The starting design is an antibody Fv set against large ribosomal subunit protein uL29 from Cyanobacteriota.

Target sequence: MPMPKIADARALSDEELSQEIYAVKKELFELRLQQATRQLNQPHLIRLRKHKLAQLLTVESERKRGKSLSSTQTQKEE

Starting design: VH: QVQLVQSGAEVKKPGASVKVSCKAFGYTSTTYFIHWVRQAPGQGLEWVGWIFPFPGNTNYAQKFQGRVTMTRDTSISTAYMELSRLRSDDTAVYYCARTGFSSSGLVIWGQGTMVTVSS VL: DIQMTQSPSSVSASVGDRVTIACRASESIDKRLNWYQQRPGKAPQLLIYLASELGSGVPSRFSGSGSGTDFTLTINSLQPEDFATYYCQQTYSRYRTFGGGTKLEIK

Backbone model:
């Protein structure tokens, strides 16, 4: 399984990004449960999934800041 | 090694429904988007929508909202697209395609399913 | 929906030529644009994603550029196997849309 690249996350639509974040979080939960019960056969999967999740969350944060910066409707009156 | 194999050609009358299958080989179908894209004879590509087999969420192009349903059976690694209330302008090759783990693009494509709608 | 306009609709060129195909979005899509190649009778194949990232196994003679609304696909030193139709696709919206395609004919 190749190392995830942030370009892959940046190419996703907002809807697709949300789905990927949900899926990776659930996969991490399942992998951590397998590790805690000594059933995890491929321990490197947790590291790869953490890396992918970090990239997805980084892109999510970037998009939230971009939307906040482009909004003029919430500007305070001076 | 990864392949998507689609069901065979269909001939339908206007008003009928068609259900096209897309079976994945060489990986589980739960961790990647499956997109559907159609192409009318001699025409360009048209995006129909996607399903994310886990948890089963879908997203349809507005043109097909209310007429298309995408489903999956994860036990047999198969995705489905059903299009109802068929019209002659629904005649097209319907492709399923998958994203890659490290790519957002549609990397693996099925062979296509010709759906012909004629009176 | 975001409309994608490709130009030209067709182009003829010789082996070894440099060919540029344009794609314009009806609104800004930042860099969220893919390019696909479709050879006659075949399913499409990914060439470029995120405007400029080369797909796996894609020859380096293909390159993409652009941001916002104006994008280009460039083929440096056209080969006989590059005879195909090329499609752009925006991935910015929750509803993906393709351009109308550009047919490349080899002289």
């Amino acid at each position: 399984m190749p190392m995830p690249k942030i370009a892959d996350a940046r190419a996703l639509s907002d809807e697709e990004l949300s789905q990927e974040i949900y899926a990776v979080k659930k996969e991490l939960f399942e992998l951590r449960l397998q590790q805690a019960t000594r059933q995890l056969n491929q321990p490197h999967l947790i590291r790869l999934r953490k890396h992918k999740l970090a990239q997805l969350l980084t892109v999510e944060s970037e998009r939230k800041r971009g939307k906040s910066l482009s909004s003029t409707q919430t500007q305070k009156e001076e | 090694q990864v392949q998507l194999v689609q069901s065979g050609a269909e001939v339908k009358k206007p008003g009928a429904s068609v259900k096209v299958s897309c079976k994945a080989f060489g990986y589980t179908s739960t961790t990647y988007f499956i997109h559907w894209v159609r192409q009318a004879p001699g025409q360009g590509l048209e995006w129909v929508g996607w399903i994310f087999p886990f948890p089963g969420n879908t997203n349809y192009a507005q043109k097909f909202q209310g007429r298309v349903t995408m489903t999956r059976d994860t036990s047999i690694s198969t995705a489905y697209m059903e299009l109802s209330r068929l019209r002659s302008d629904d005649t097209a090759v319907y492709y399923c395609a998958r994203t890659g783990f490290s790519s957002s693009g549609l990397v693996i494509w099925g062979q296509g399913t010709m759906v012909t709608v004629s009176s | 929906d975001i409309q994608m306009t490709q130009s030209p609709s067709s182009v003829s060129a010789s082996v070894g030529d440099r060919v540029t195909i344009a794609c314009r979005a009806s609104e800004s899509i930042d860099k969220r644009l893919n390019w696909y190649q479709q050879r006659p009778g075949k399913a499409p194949q990914l060439l470029i994603y995120l405007a400029s990232e080369l797909g796996s196994g894609v020859p380096s003679r293909f390159s993409g550029s652009g941001s916002g609304t104006d994008f280009t696909l460039t083929i440096n030193s056209l080969q006989p196997e590059d005879f195909a139709t090329y499609y752009c696709q925006q991935t910015y919206s929750r509803y993906r849309t393709f351009g109308g395609g550009t047919k490349l004919e080899i002289k």

All structures and binding outcomes here are computer predictions, not measurements. Numbering is sequential along each chain. Binder residues carry HC (heavy chain) or LC (light chain), and unprefixed residues are the target's.

The Fv sits on a mostly helical surface. HC Phe33, HC Trp50, HC Phe52 and HC Phe54 cover the stretch from Glu15 to Lys26, while HC Phe101 reaches the target's N-terminus and Lys52. The light chain lies along Ala7 to Glu16, where LC Arg32, LC Arg94 and LC Arg96 form salt bridges with Asp14, Glu15 and Glu16, respectively.

## Trial 1: LC p.Tyr49Ile

This framework tyrosine rests against Ala7 and hydrogen-bonds to Asp8. Modelled with the target, the isoleucine variant is seemingly a stronger binder, and it becomes the running best. LC Ile49 packs against Asp8, HC Ser103 gains a hydrogen bond to that residue, and HC Thr31 meets Ala23 and Glu27. Removing the ring may let the Fv settle more closely.

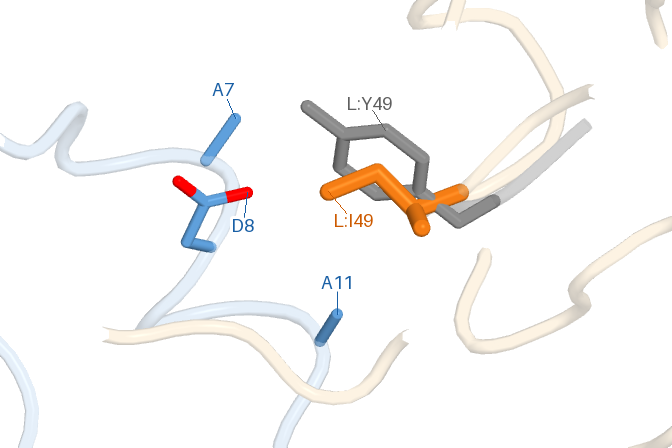
LC p.Tyr49Ile beside Ala7, Asp8 and Ala11, with the old side chain gray, the new one orange and target residues blue. Throughout, dashed lines are the polar contacts of just the one model drawn; only those that persist from model to model count as bonds in the text.

## Trial 2: LC p.Leu50Ile

In CDR-L2, the leucine touches Ala7, Arg10 and Ala11. The predicted outcome of isoleucine here is a loss of binding, so the change is dropped. LC Ile50 misses Ala7, and HC Ser103 loses its hydrogen bond to Asp8. Branching next to the backbone may fit this spot poorly.

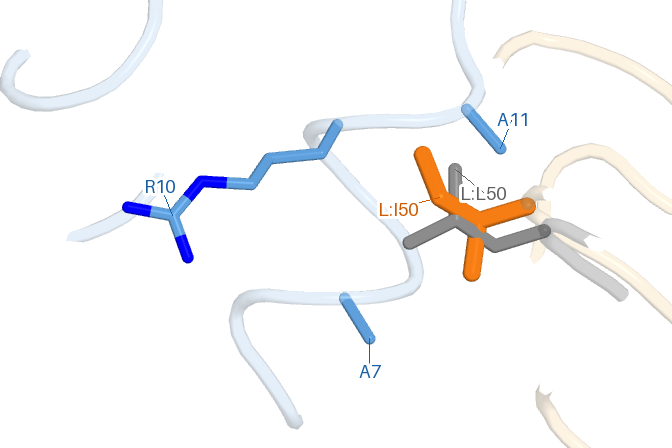
LC p.Leu50Ile with Ala7, Arg10 and Ala11.

## Trial 3: LC p.Ile49Leu

The isoleucine lies against Asp8. With leucine, computed affinity stands below that of the running best, and isoleucine stays. LC Leu49 only grazes Asp8, and HC Ser103 loses its hold there, although hydrogen bonds appear elsewhere. Side-chain shape seems to matter beyond hydrophobicity alone.

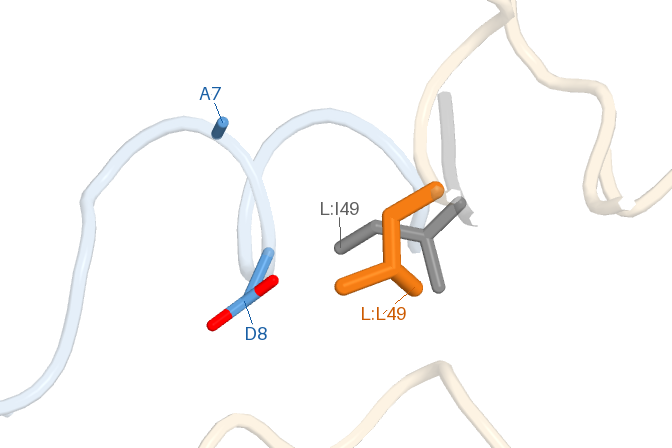
LC p.Ile49Leu with Ala7 and Asp8.

## Trial 4: HC p.Ser102Asn

This CDR-H3 serine contacts Lys52. Bearing asparagine, the Fv is expected to bind less strongly, and the change is set aside. HC Asn102 touches Pro4 as well as Lys52, but the bond from HC Ser103 to Asp8 disappears. The larger side chain may disturb the loop's fit.

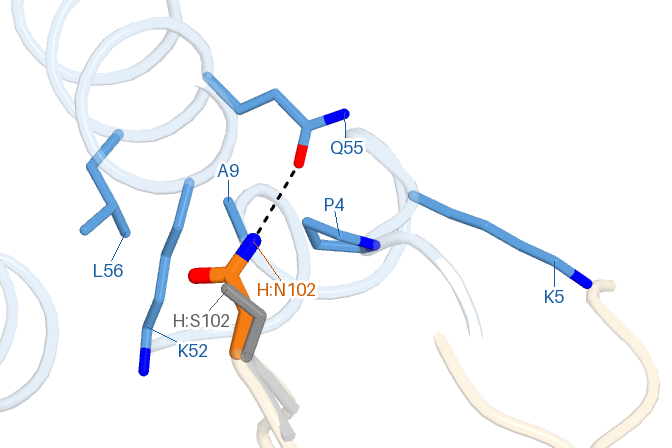
HC p.Ser102Asn with target residues including Pro4, Ala9 and Lys52.

## Trial 5: LC p.Arg96Glu

The CDR-L3 arginine forms a salt bridge with Glu16. With glutamate, modelled binding drops sharply, so arginine stays. The variant cannot be placed reliably on the target. Reversing the charge probably turns attraction to this acidic patch into repulsion.

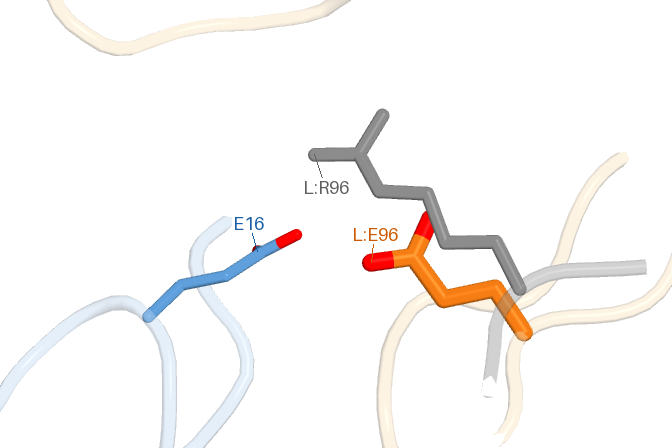
LC p.Arg96Glu with Glu16.

## Trial 6: LC p.Thr91Ile

This CDR-L3 threonine hydrogen-bonds to the backbone of Ala11, and its own backbone pairs with that of Ser13. The isoleucine variant is modelled as a much weaker binder and is discarded. No dependable bound arrangement emerges. Isoleucine lacks the hydroxyl and adds bulk, either of which could spoil a close approach to the target's backbone.

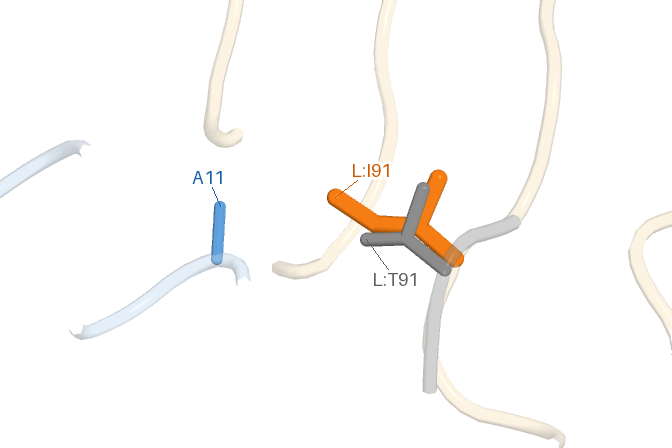
LC p.Thr91Ile with Ala11.

## Trial 7: HC p.Pro55Asn and HC p.Ser104Ala

The CDR-H2 proline rests on Tyr22, and the CDR-H3 serine on Ala11 and Leu12. The predicted outcome of the pair is improved binding, and both enter the running best. HC Asn55 hydrogen-bonds to Gln19, HC Ala104 keeps the serine's partners, and HC Trp50 gains a hydrogen bond to Glu16. An amide could suit the glutamine and a methyl group the nonpolar patch, but their contributions cannot be separated.

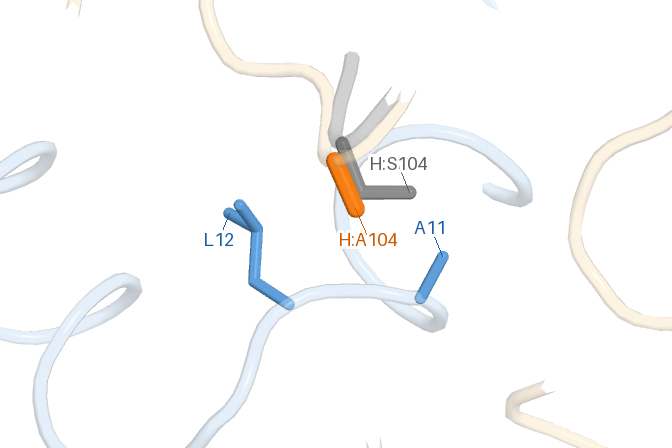
HC p.Ser104Ala with Ala11 and Leu12.

## Trial 8: LC p.Leu50Ala

The leucine still packs against Ala7, Arg10 and Ala11. With alanine, predicted affinity stands above that of the running best, and the change is kept. LC Ala50 merely brushes Ala7 and Ala11, but HC Ala104 gains a backbone-to-backbone hydrogen bond with Asp8, and HC Ser29 bonds to Glu27. Taken with the isoleucine result, this suggests that less bulk here lets other loops seat better.

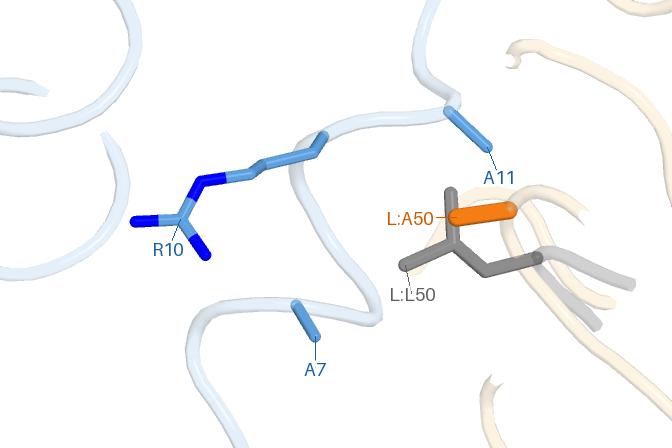
LC p.Leu50Ala with Ala7, Arg10 and Ala11.

## Trial 9: HC p.Ser102Gly

The serine's backbone now hydrogen-bonds to that of Ala9. Bearing glycine, the Fv is predicted to bind more strongly and becomes the running best. The HC Gly102 backbone bonds to Glu20, while HC Phe101 leaves Pro4 for Val24 and Arg49 and makes a backbone hydrogen bond to Lys52. Glycine's small size and flexibility may allow a loop shape that serine and asparagine disfavor.

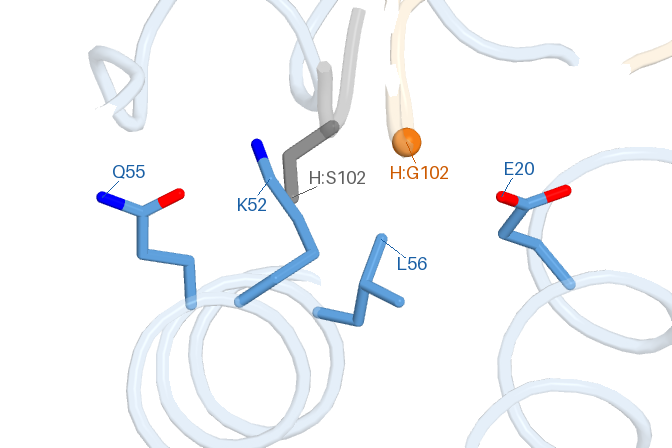
HC p.Ser102Gly with Glu20, Lys52, Gln55 and Leu56.

## Trial 10: HC p.Ala104Tyr

The alanine sits against Ala11 and Leu12 and shares a backbone hydrogen bond with Asp8. With tyrosine, modelled binding falls steeply, so alanine stays. HC Tyr104 touches Ala9, Leu12, Glu20 and Leu56, but the loop's backbone bonds to Asp8, Glu20 and Lys52 all vanish. The ring probably wedges CDR-H3 out of position.

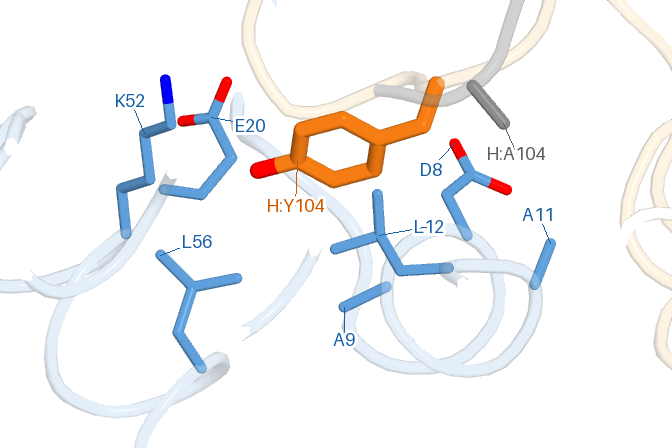
HC p.Ala104Tyr with target residues including Ala9, Leu12, Glu20 and Leu56.

## Trial 11: HC p.Ala104Leu and LC p.Thr91Val

The alanine contacts Asp8, Ala11 and Leu12, and the threonine bonds to the Ala11 backbone. The double variant is modelled as a far weaker binder and is not kept. Its position on the target is uncertain. Crowding by leucine, loss of the threonine hydroxyl, or both could be responsible.

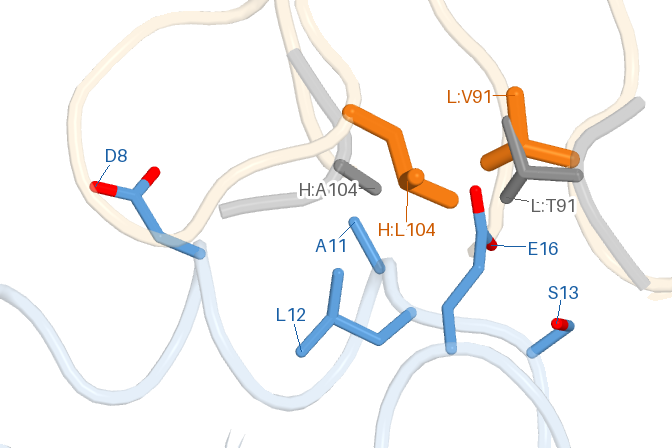
HC p.Ala104Leu and LC p.Thr91Val with Asp8, Ala11, Leu12, Ser13 and Glu16.

## Trial 12: HC p.Ala104Gly

This change removes the methyl group facing Ala11 and Leu12. The predicted outcome is essentially unchanged binding, and the running best keeps alanine. HC Gly104 loses that packing but retains the backbone bond with Asp8, which suggests that close backbone approach matters more than the methyl.

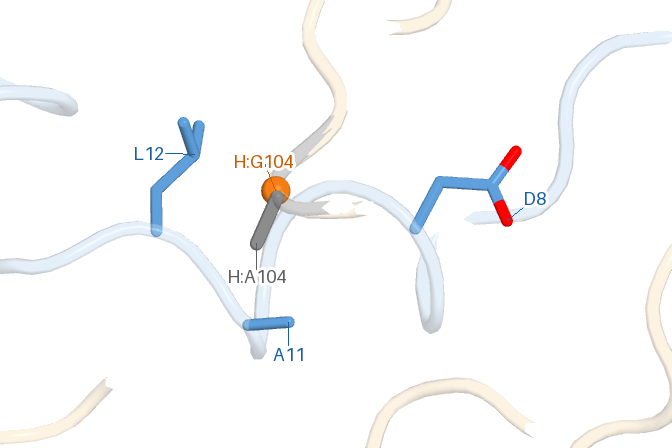
HC p.Ala104Gly with Asp8, Ala11 and Leu12.

## Trial 13: HC p.Phe52Trp

This CDR-H2 phenylalanine lies over Gln19 and Ala23. With tryptophan, computed affinity stands below that of the running best, so phenylalanine remains. HC Trp52 has the same partners, but HC Trp50 loses its packing against Glu15 and Glu16, and HC Phe33 shifts from Glu16 to Gln19 and Glu20. The larger ring seems to displace its aromatic neighbors.

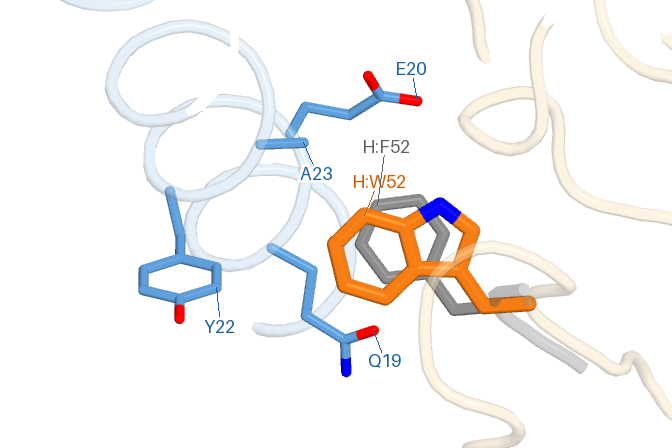
HC p.Phe52Trp with Gln19, Glu20, Tyr22 and Ala23.

## Trial 14: HC p.Thr31Ile and HC p.Ala104Leu

The CDR-H1 threonine touches Ala23 and Glu27, while the alanine meets Asp8, Ala11 and Leu12. Bearing both changes, the Fv is expected to bind far less strongly, and neither is kept. There is no trustworthy complex to inspect. Crowding at HC 104 would agree with the tyrosine result, but HC Ile31 may also contribute.

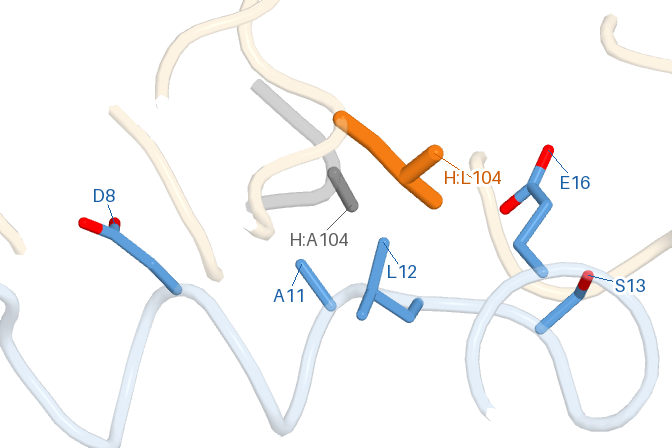
HC p.Ala104Leu with Asp8, Ala11, Leu12, Ser13 and Glu16.

## Trial 15: HC p.Phe101Tyr

The phenylalanine packs against Val24, Arg49 and Lys52, with a backbone bond to the last. With tyrosine, modelled binding holds roughly steady, and phenylalanine stays. HC Tyr101 keeps those contacts and adds hydrogen bonds to Glu27 and Arg49. These may only repay the cost of taking polar groups out of water.

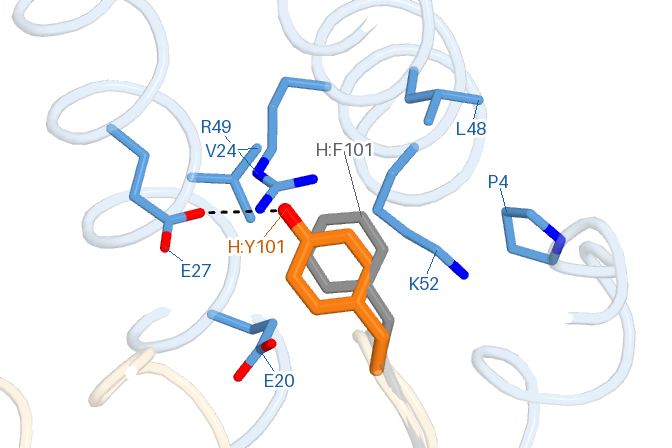
HC p.Phe101Tyr with target residues including Val24, Glu27, Arg49 and Lys52.

## Trial 16: LC p.Arg94Lys

This CDR-L3 arginine forms a salt bridge with Glu15. As modelled, the lysine variant is seemingly no different as a binder, and arginine is retained. LC Lys94 hardly reaches Glu15, so either the bridge contributes little or a nearby positive charge suffices.

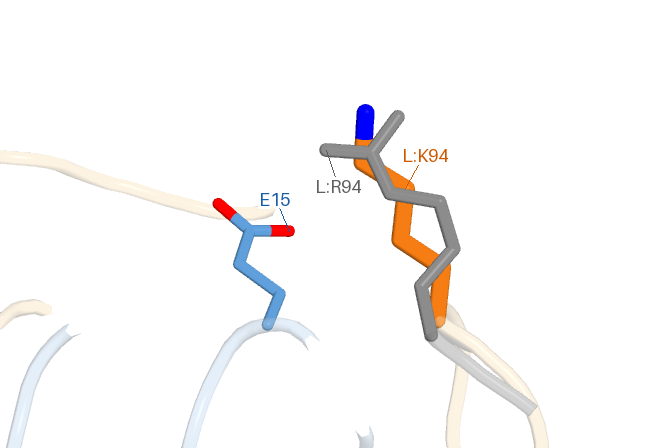
LC p.Arg94Lys with Glu15.

## Trial 17: HC p.Asn57Ser

This CDR-H2 asparagine hydrogen-bonds to Gln19. The predicted outcome of serine is no appreciable change in binding, and the running best stands. HC Ser57 also bonds to Gln19, though HC Phe101 loses its backbone bond to Lys52. Either small polar side chain appears adequate.

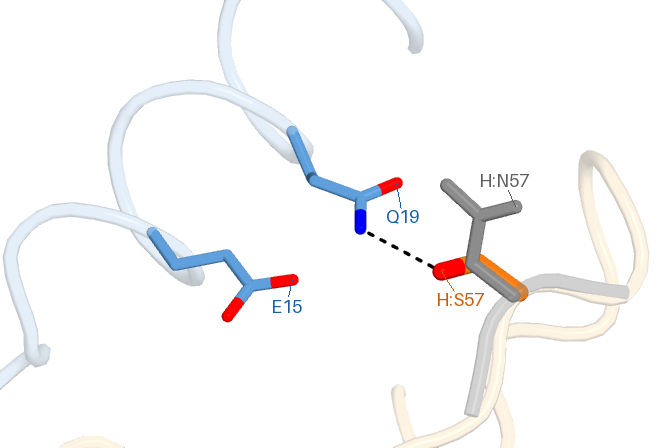
HC p.Asn57Ser with Glu15 and Gln19.

## The overall best and what the target wants

The best design is the variant from trial 9, which is predicted to bind far better than the start. It carries HC p.Pro55Asn, HC p.Ser102Gly, HC p.Ser104Ala, LC p.Tyr49Ile and LC p.Leu50Ala, and its interface is modelled with confidence.

Final design: VH: QVQLVQSGAEVKKPGASVKVSCKAFGYTSTTYFIHWVRQAPGQGLEWVGWIFPFNGNTNYAQKFQGRVTMTRDTSISTAYMELSRLRSDDTAVYYCARTGFGSAGLVIWGQGTMVTVSS VL: DIQMTQSPSSVSASVGDRVTIACRASESIDKRLNWYQQRPGKAPQLLIIAASELGSGVPSRFSGSGSGTDFTLTINSLQPEDFATYYCQQTYSRYRTFGGGTKLEIK

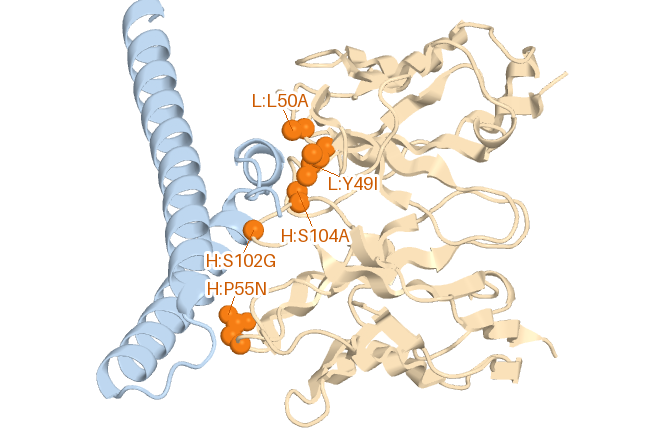
The whole final complex, with the target pale blue, the binder pale orange and side chains that differ from the start shown as orange spheres.

The predictions favor a CDR-H3 whose backbone can approach Asp8, Glu20 and Lys52, with glycine at HC 102, alanine or glycine at HC 104, and phenylalanine or tyrosine at HC 101. Along Ala7 to Ala11, they favor isoleucine at LC 49 and a small alanine at LC 50. LC Arg96 opposite Glu16 and LC Thr91 against the Ala11 backbone appear to anchor the interface. Around Gln19, phenylalanine is preferred at HC 52, and asparagine or serine serves at HC 57. Asparagine at HC 55 is supported only as part of a pair of changes, while LC 94 accepts arginine or lysine.

The predictions argue most strongly against a negative charge at LC 96, a larger nonpolar residue at LC 91 and bulk at HC 104. They also disfavor tryptophan at HC 52 and asparagine at HC 102. On this surface, room for the loops to settle seems to count for more than added side-chain contact.